# Mutating a nanobody against TsaE

The target was tRNA threonylcarbamoyladenosine biosynthesis protein TsaE from Robiginitalea biformata.

Target sequence: MKSLDYSLSQIGEAARFILDNAHSKIVCFKGDLGAGKTTLIKEICTILEIEGQVQSPTFGIANEYTLMDSGESIFHLDCYRINCSEEALDFGIEEYLNNGKYVFIEWPDIVDSLLPEMRTEIVILLLNHESRRLTLKNFNT

Starting nanobody, numbered sequentially along the chain: EVQLVESGGGLVQTGDSLRLSCAASGSTSGIRISAWFRQAPGKQRELVARVTKSGRISYADFAKVRFTISRDTAKQTVYLQMSSLRPEDTAVYYCAVNKGIRLYWGQGTQVTVSS

This is the structural model for those sequences.
């Protein structure tokens, strides 16, 4: 388990810390609303140099981006509005998880039973209005 | 490969109703989501409504009250019933299906709502 305290101005450092220390491409983000999960994921995507977003019939639950250099996909799943794990099966969450590509997952608790045992979990805690602590744990490594 | 053919578009007046149809053919097994998108001139394509294989339905906010998506699985056809049409609904309407994580598109059908 590793941790980093960071301010919003240091969000690039936090994003690189995750990329340097995650042992899985399945990366789950836990934290209260407003903790900065989406902002941190977007910063990771910037570092990975995404070039575009692919249309999705999921109203923002499943988001696909393409990498500039390779053209490969990365995925951002936002499970905030999912009411049960069966809804995740409806949009085919297993196909995102079994793709071998990065999958960044917000609000993973509702889909926990569907997640692989080998994954990385990020917990973001607000320390104050400018400062956060992220905790990184690699599972089944 | 999946082929999608939309029909039912046309020129109508403000307040009219219109029903769009999307017939799917080819390799249709594995379709998880069937959806309608629309694209107005000079605008980005936007999701209107979708229905999943299990029957879960979601709508864009602008569509919730006036539009209804439905599916006839025996005919492999998805419908969009549009009521109380307004000039701002003028767009090309596209049928799309998600098979695996890939999205397949029809050629679109024009809906024009005159004031």
């Amino acid at each position: 388990m590793k941790s980093l305290d960071y301010s919003l101005s240091q969000i690039g450092e936090a994003a690189r810390f995750i990329l340097d220390n995650a042992h899985s491409k399945i990366v789950c983000f836990k934290g209260d609303l407003g903790a900065g999960k989406t902002t941190l994921i977007k910063e990771i995507c910037t570092i990975l140099e995404i070039e575009g977003q692919v249309q999705s019939p999921t109203f923002g639950i499943a988001n696909e981006y393409t990498l500039m250099d390779s053209g490969e996909s990365i995925f951002h799943l936002d499970c905030y509005r999912i009411n049960c794990s069966e809804e995740a099966l409806d949009f085919g969450i297993e196909e995102y998880l079994n793709n071998g590509k990065y999958v960044f997952i917000e609000w993973p608790d509702i889909v926990d039973s569907l997640l692989p045992e080998m994954r990385t979990e990020i917990v973001i805690l607000l320390l104050n209005h400018e400062s956060r602590r992220l905790t990184l744990k690699n599972f089944n490594t | 490969e999946v082929q999608l053919v939309e029909s039912g578009g046309g020129l109508v007046q403000t307040g009219d109703s219109l029903r769009l149809s999307c017939a799917a053919s080819g390799s249709t097994s594995g379709i998880r989501i069937s959806a309608w998108f629309r694209q107005a001139p000079g605008k980005q394509r936007e999701l209107v409504a979708r229905v999943t294989k299990s029957g879960r339905i979601s709508y864009a906010d602008f569509a919730k009250v006036r539009f209804t998506i439905s599916r006839d699985t025996a005919k492999q056809t998805v419908y969009l019933q549009m009521s109380s049409l307004r000039p701002e609904d003028t767009a090309v309407y596209y049928c799309a299906v998600n098979k695996g994580i890939r999205l397949y598109w029809g050629q679109g059908t024009q809906v024009t709502v005159s004031s």

All complexes were modeled, and every binding outcome is a prediction drawn from them rather than a measurement.

## CDR2 beside target F59 and D90

According to the prediction, the R50W variant bound far worse than the starting nanobody, which remained the baseline. The binder's R50 had rested against target F59. The mutant could not be placed reliably, so its contacts were unknown, but a broad, rigid ring may not have fitted where flexible arginine did.

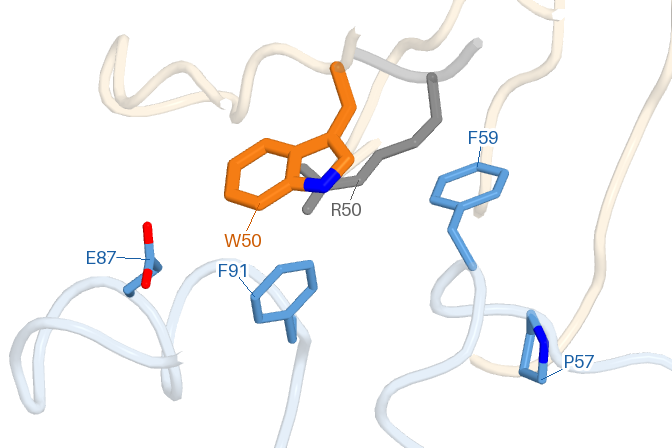
R50W, with the old side chain in gray, the new one in orange, and target P57, F59, E87 and F91 in blue. Each close-up shows one of several predicted models, with close polar atoms joined by dashes; some don't hold up in repeat predictions, and the text doesn't count them.

The binder was altered by S54K, and its predicted grip loosened sharply. S54 had formed a hydrogen bond with target D90, whereas the mutant gave no trustworthy complex. Although lysine complements aspartate in charge, it was perhaps too long to replace a short-range hydroxyl contact.

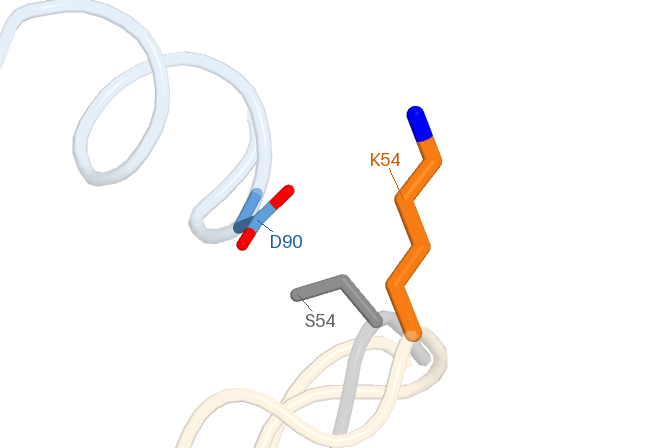
S54K beside target D90.

## CDR1 and CDR3 around target P57

With I33S in CDR1, computed affinity fell far below the baseline. I33 had nestled against target P57 and F91, and the serine variant's position on the target was uncertain. A small polar side chain probably could not cover these nonpolar rings.

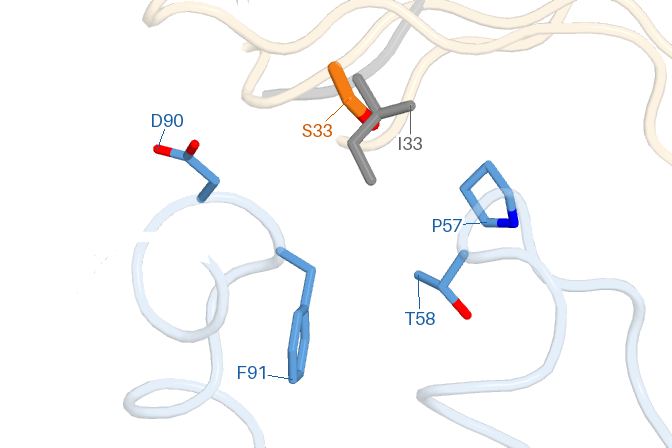
I33S with target P57, T58, D90 and F91.

The N98L variant, mutated in CDR3, was predicted to bind better and became the baseline. Both asparagine and leucine touched target P57, so the partner was unchanged. The gain plausibly came from facing proline's hydrocarbon ring with a nonpolar group, since an amide is costly to remove from water.

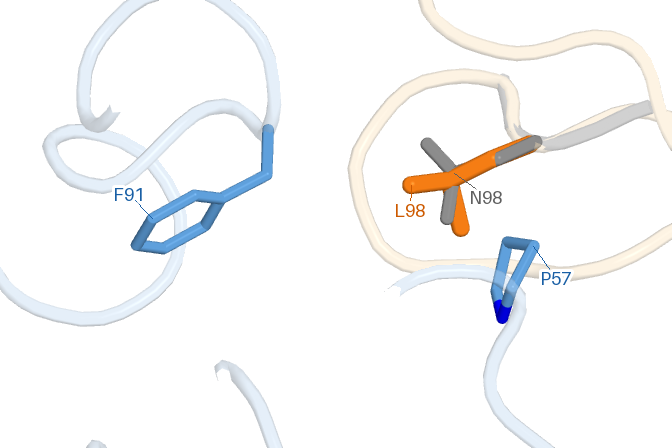
N98L near target P57 and F91.

## CDR3 against target F75 and Y96

The mutation I101Y left the binder's modeled grip about as it was, and was not kept. Isoleucine had contacted target F75, E95 and Y96. Tyrosine retained the aromatic partners and exchanged E95 for N99, suggesting that this patch had room for a ring but gained little from it.

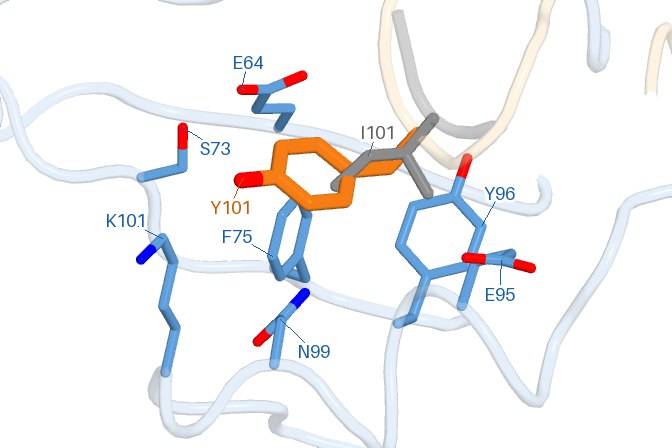
I101Y among target residues including F75, E95, Y96 and N99.

With I101G on the binder, expected affinity dropped steeply from the baseline. Glycine made a backbone hydrogen bond to target E95 but had no side chain to lay against F75 and Y96. That bond apparently could not repay the lost nonpolar contact.

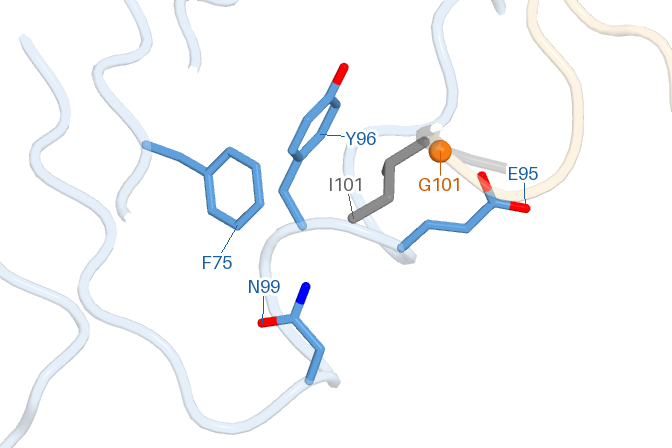
I101G with target F75, E95, Y96 and N99.

According to the prediction, the I101L variant bound better, and this mutation joined N98L in the baseline. Leucine met target F75, E95 and Y96 just as isoleucine had, so the contacts alone did not explain the gain. Branching farther from the backbone may have let the same volume settle more comfortably.

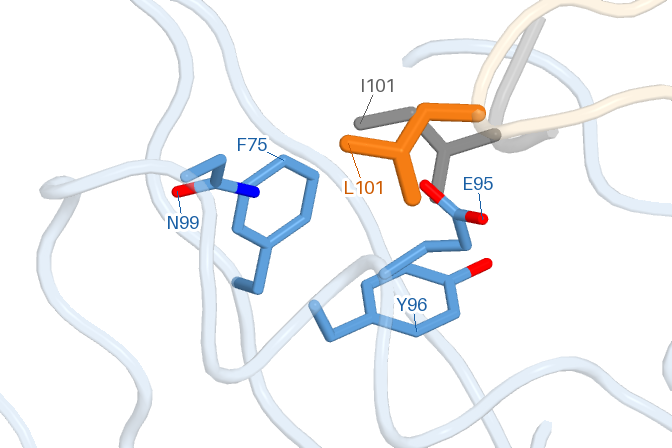
I101L beside target F75, E95, Y96 and N99.

The new baseline was altered by L101R, which greatly weakened its predicted hold, so leucine stayed. Arginine still reached target F75, E95 and Y96, and added a salt bridge to E64. The cost of partly burying a charge in this aromatic patch may have outweighed the new pairing.

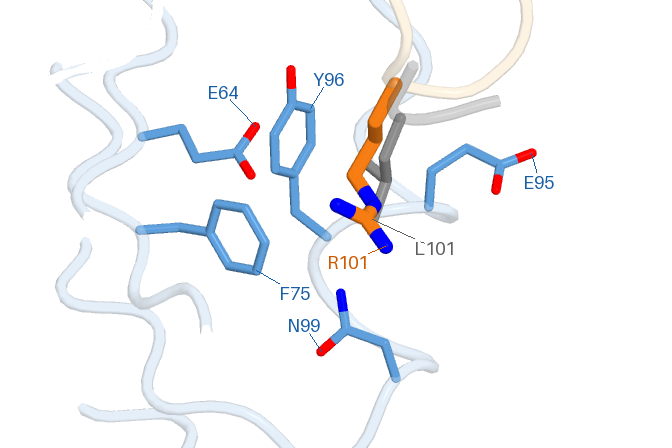
L101R with target E64, F75, E95, Y96 and N99.

## The target loop from P57 to F59

With R50N in CDR2, computed affinity rose, and the mutation was carried forward with N98L and I101L. Asparagine preserved the contact with target F59 and added a hydrogen bond to the backbone of P57. Nearby, binder R56 gained a salt bridge to target E87. A compact amide seemed well suited to reaching the loop's main chain without crowding it.

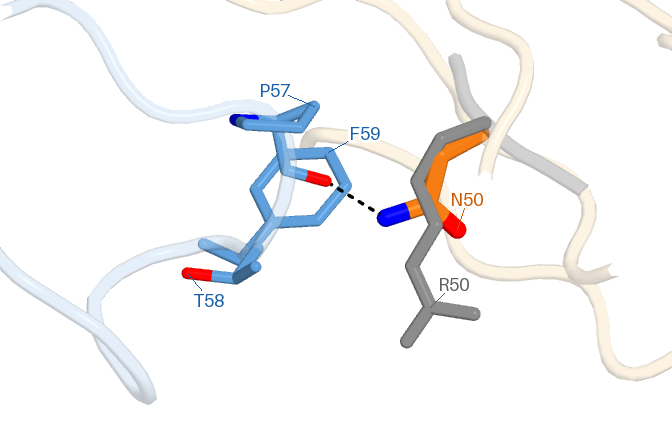
R50N beside target P57, T58 and F59.

The N50F variant was predicted to bind far worse than this baseline. Phenylalanine touched target F91 as well as F59, but gave up the hydrogen bond to P57. Binder R56 also lost its salt bridge to target E87, and binder L103 its contact with target Q55. Together with R50W, this suggested that an aromatic ring here disturbed how the nanobody sat.

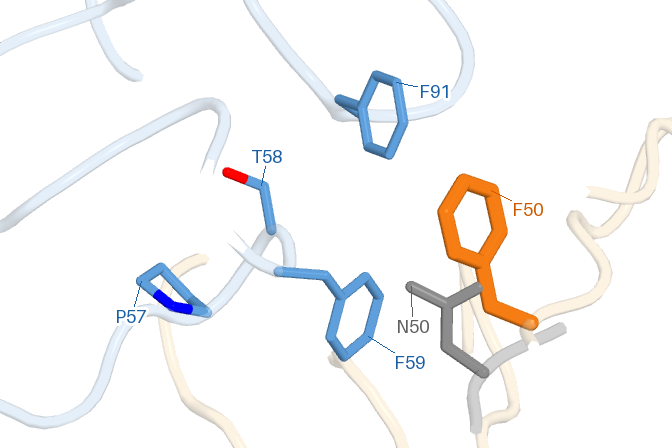
N50F with target P57, T58, F59 and F91.

The binder was changed by I33V, and its modeled grip became much looser. Valine kept target F91 but no longer reached P57, and the salt bridge from binder R56 to target E87 disappeared. Even this conservative mutation, shorter by a single carbon, seemed too small to span both rings.

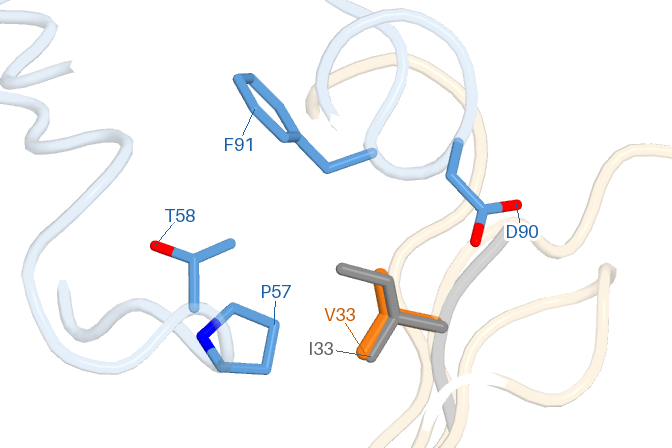
I33V near target P57, T58, D90 and F91.

With L98D, predicted affinity decreased relative to the baseline. Aspartate only grazed target P57, against which leucine had rested. Elsewhere, binder R32 lost its salt bridge to target E94, binder R45 its backbone hydrogen bond to target Q55, and binder L101 its contact with target N99. A charge beside the proline probably unsettled the wider interface, consistent with a nonpolar preference here.

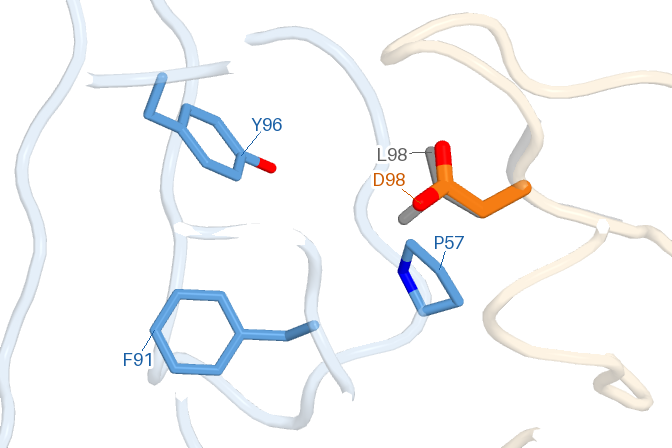
L98D with target P57, F91 and Y96.

According to the prediction, the S58E variant in CDR2 bound about as well as the baseline, which kept its serine. Glutamate maintained the contact with target F59 and formed a salt bridge with target R81. Such pairs compete with water, which may be why this one brought no clear benefit.

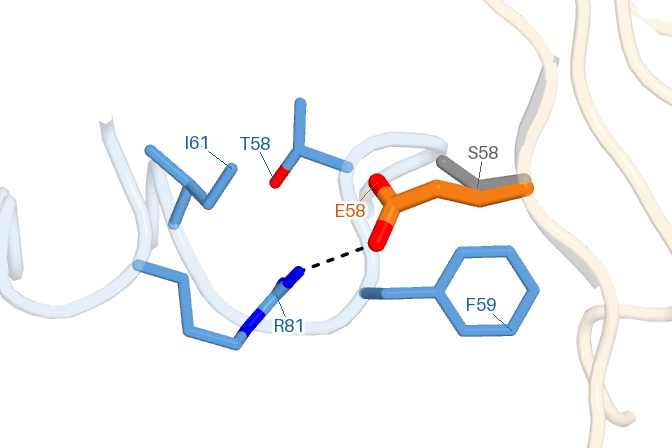
S58E beside target T58, F59, I61 and R81.

## The target surface from F91 to E95

The binder was altered by I33N, and its computed hold weakened greatly. Asparagine merely brushed target P57 and F91. Neighboring binder R32 lost its salt bridges to target E94 and E95 and its hydrogen bond to the L89 backbone, bonding instead to Y96 and the F91 backbone. Binder S54 gained a backbone hydrogen bond to target D90. These new bonds apparently could not offset the lost salt bridges and nonpolar contact.

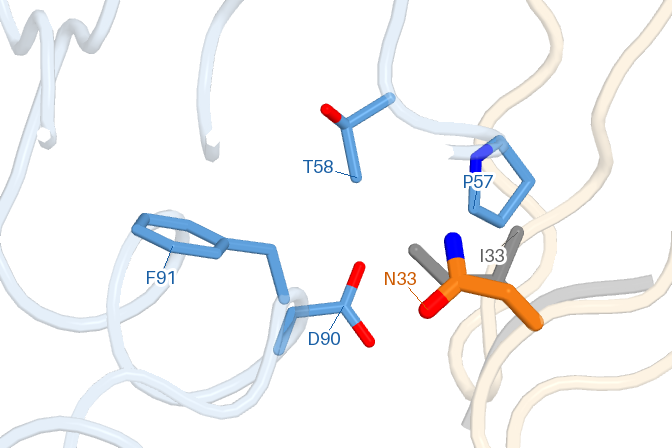
I33N with target P57, T58, D90 and F91.

With G100N in CDR3, expected affinity roughly matched the baseline, and glycine was retained. Both residues made only glancing contact with target E95, so the added amide seemed to have little to engage.

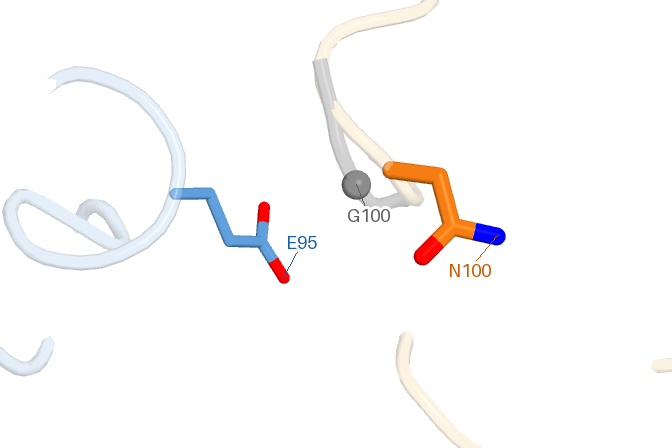
G100N near target E95.

## The whole interface

The best design combined R50N, N98L and I101L. It was predicted to bind far better than the starting nanobody, and its interface was modeled with confidence.

Final sequence: EVQLVESGGGLVQTGDSLRLSCAASGSTSGIRISAWFRQAPGKQRELVANVTKSGRISYADFAKVRFTISRDTAKQTVYLQMSSLRPEDTAVYYCAVLKGLRLYWGQGTQVTVSS

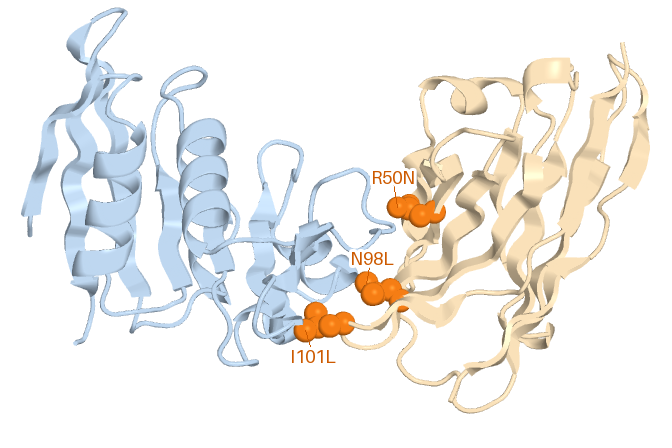
The final complex, with the target in pale blue, the binder in pale orange, and the side chains changed by R50N, N98L and I101L as orange spheres.

The predictions favored closely fitted aliphatic side chains against the target's rings: isoleucine at binder position 33 across P57 and F91, leucine at 98 on P57, and leucine at 101 against F75 and Y96. In CDR2 they favored compact polar residues, with asparagine at 50 bonding to the target's P57 backbone and serine at 54 to its D90.

Binder R32 and R56 paired with the target's acidic helical residues, while framework residues F37, R45, L47, A60 and W105 lined the target loop from Q55 to F59. These positions were never mutated, so their importance was only inferred from contacts.

The predictions argued against aromatic rings at binder position 50, smaller or polar residues at 33, lysine at 54, aspartate at 98, and glycine or arginine at 101. An added salt bridge was not enough by itself: the favored designs kept the target's nonpolar surfaces covered and its existing polar contacts intact.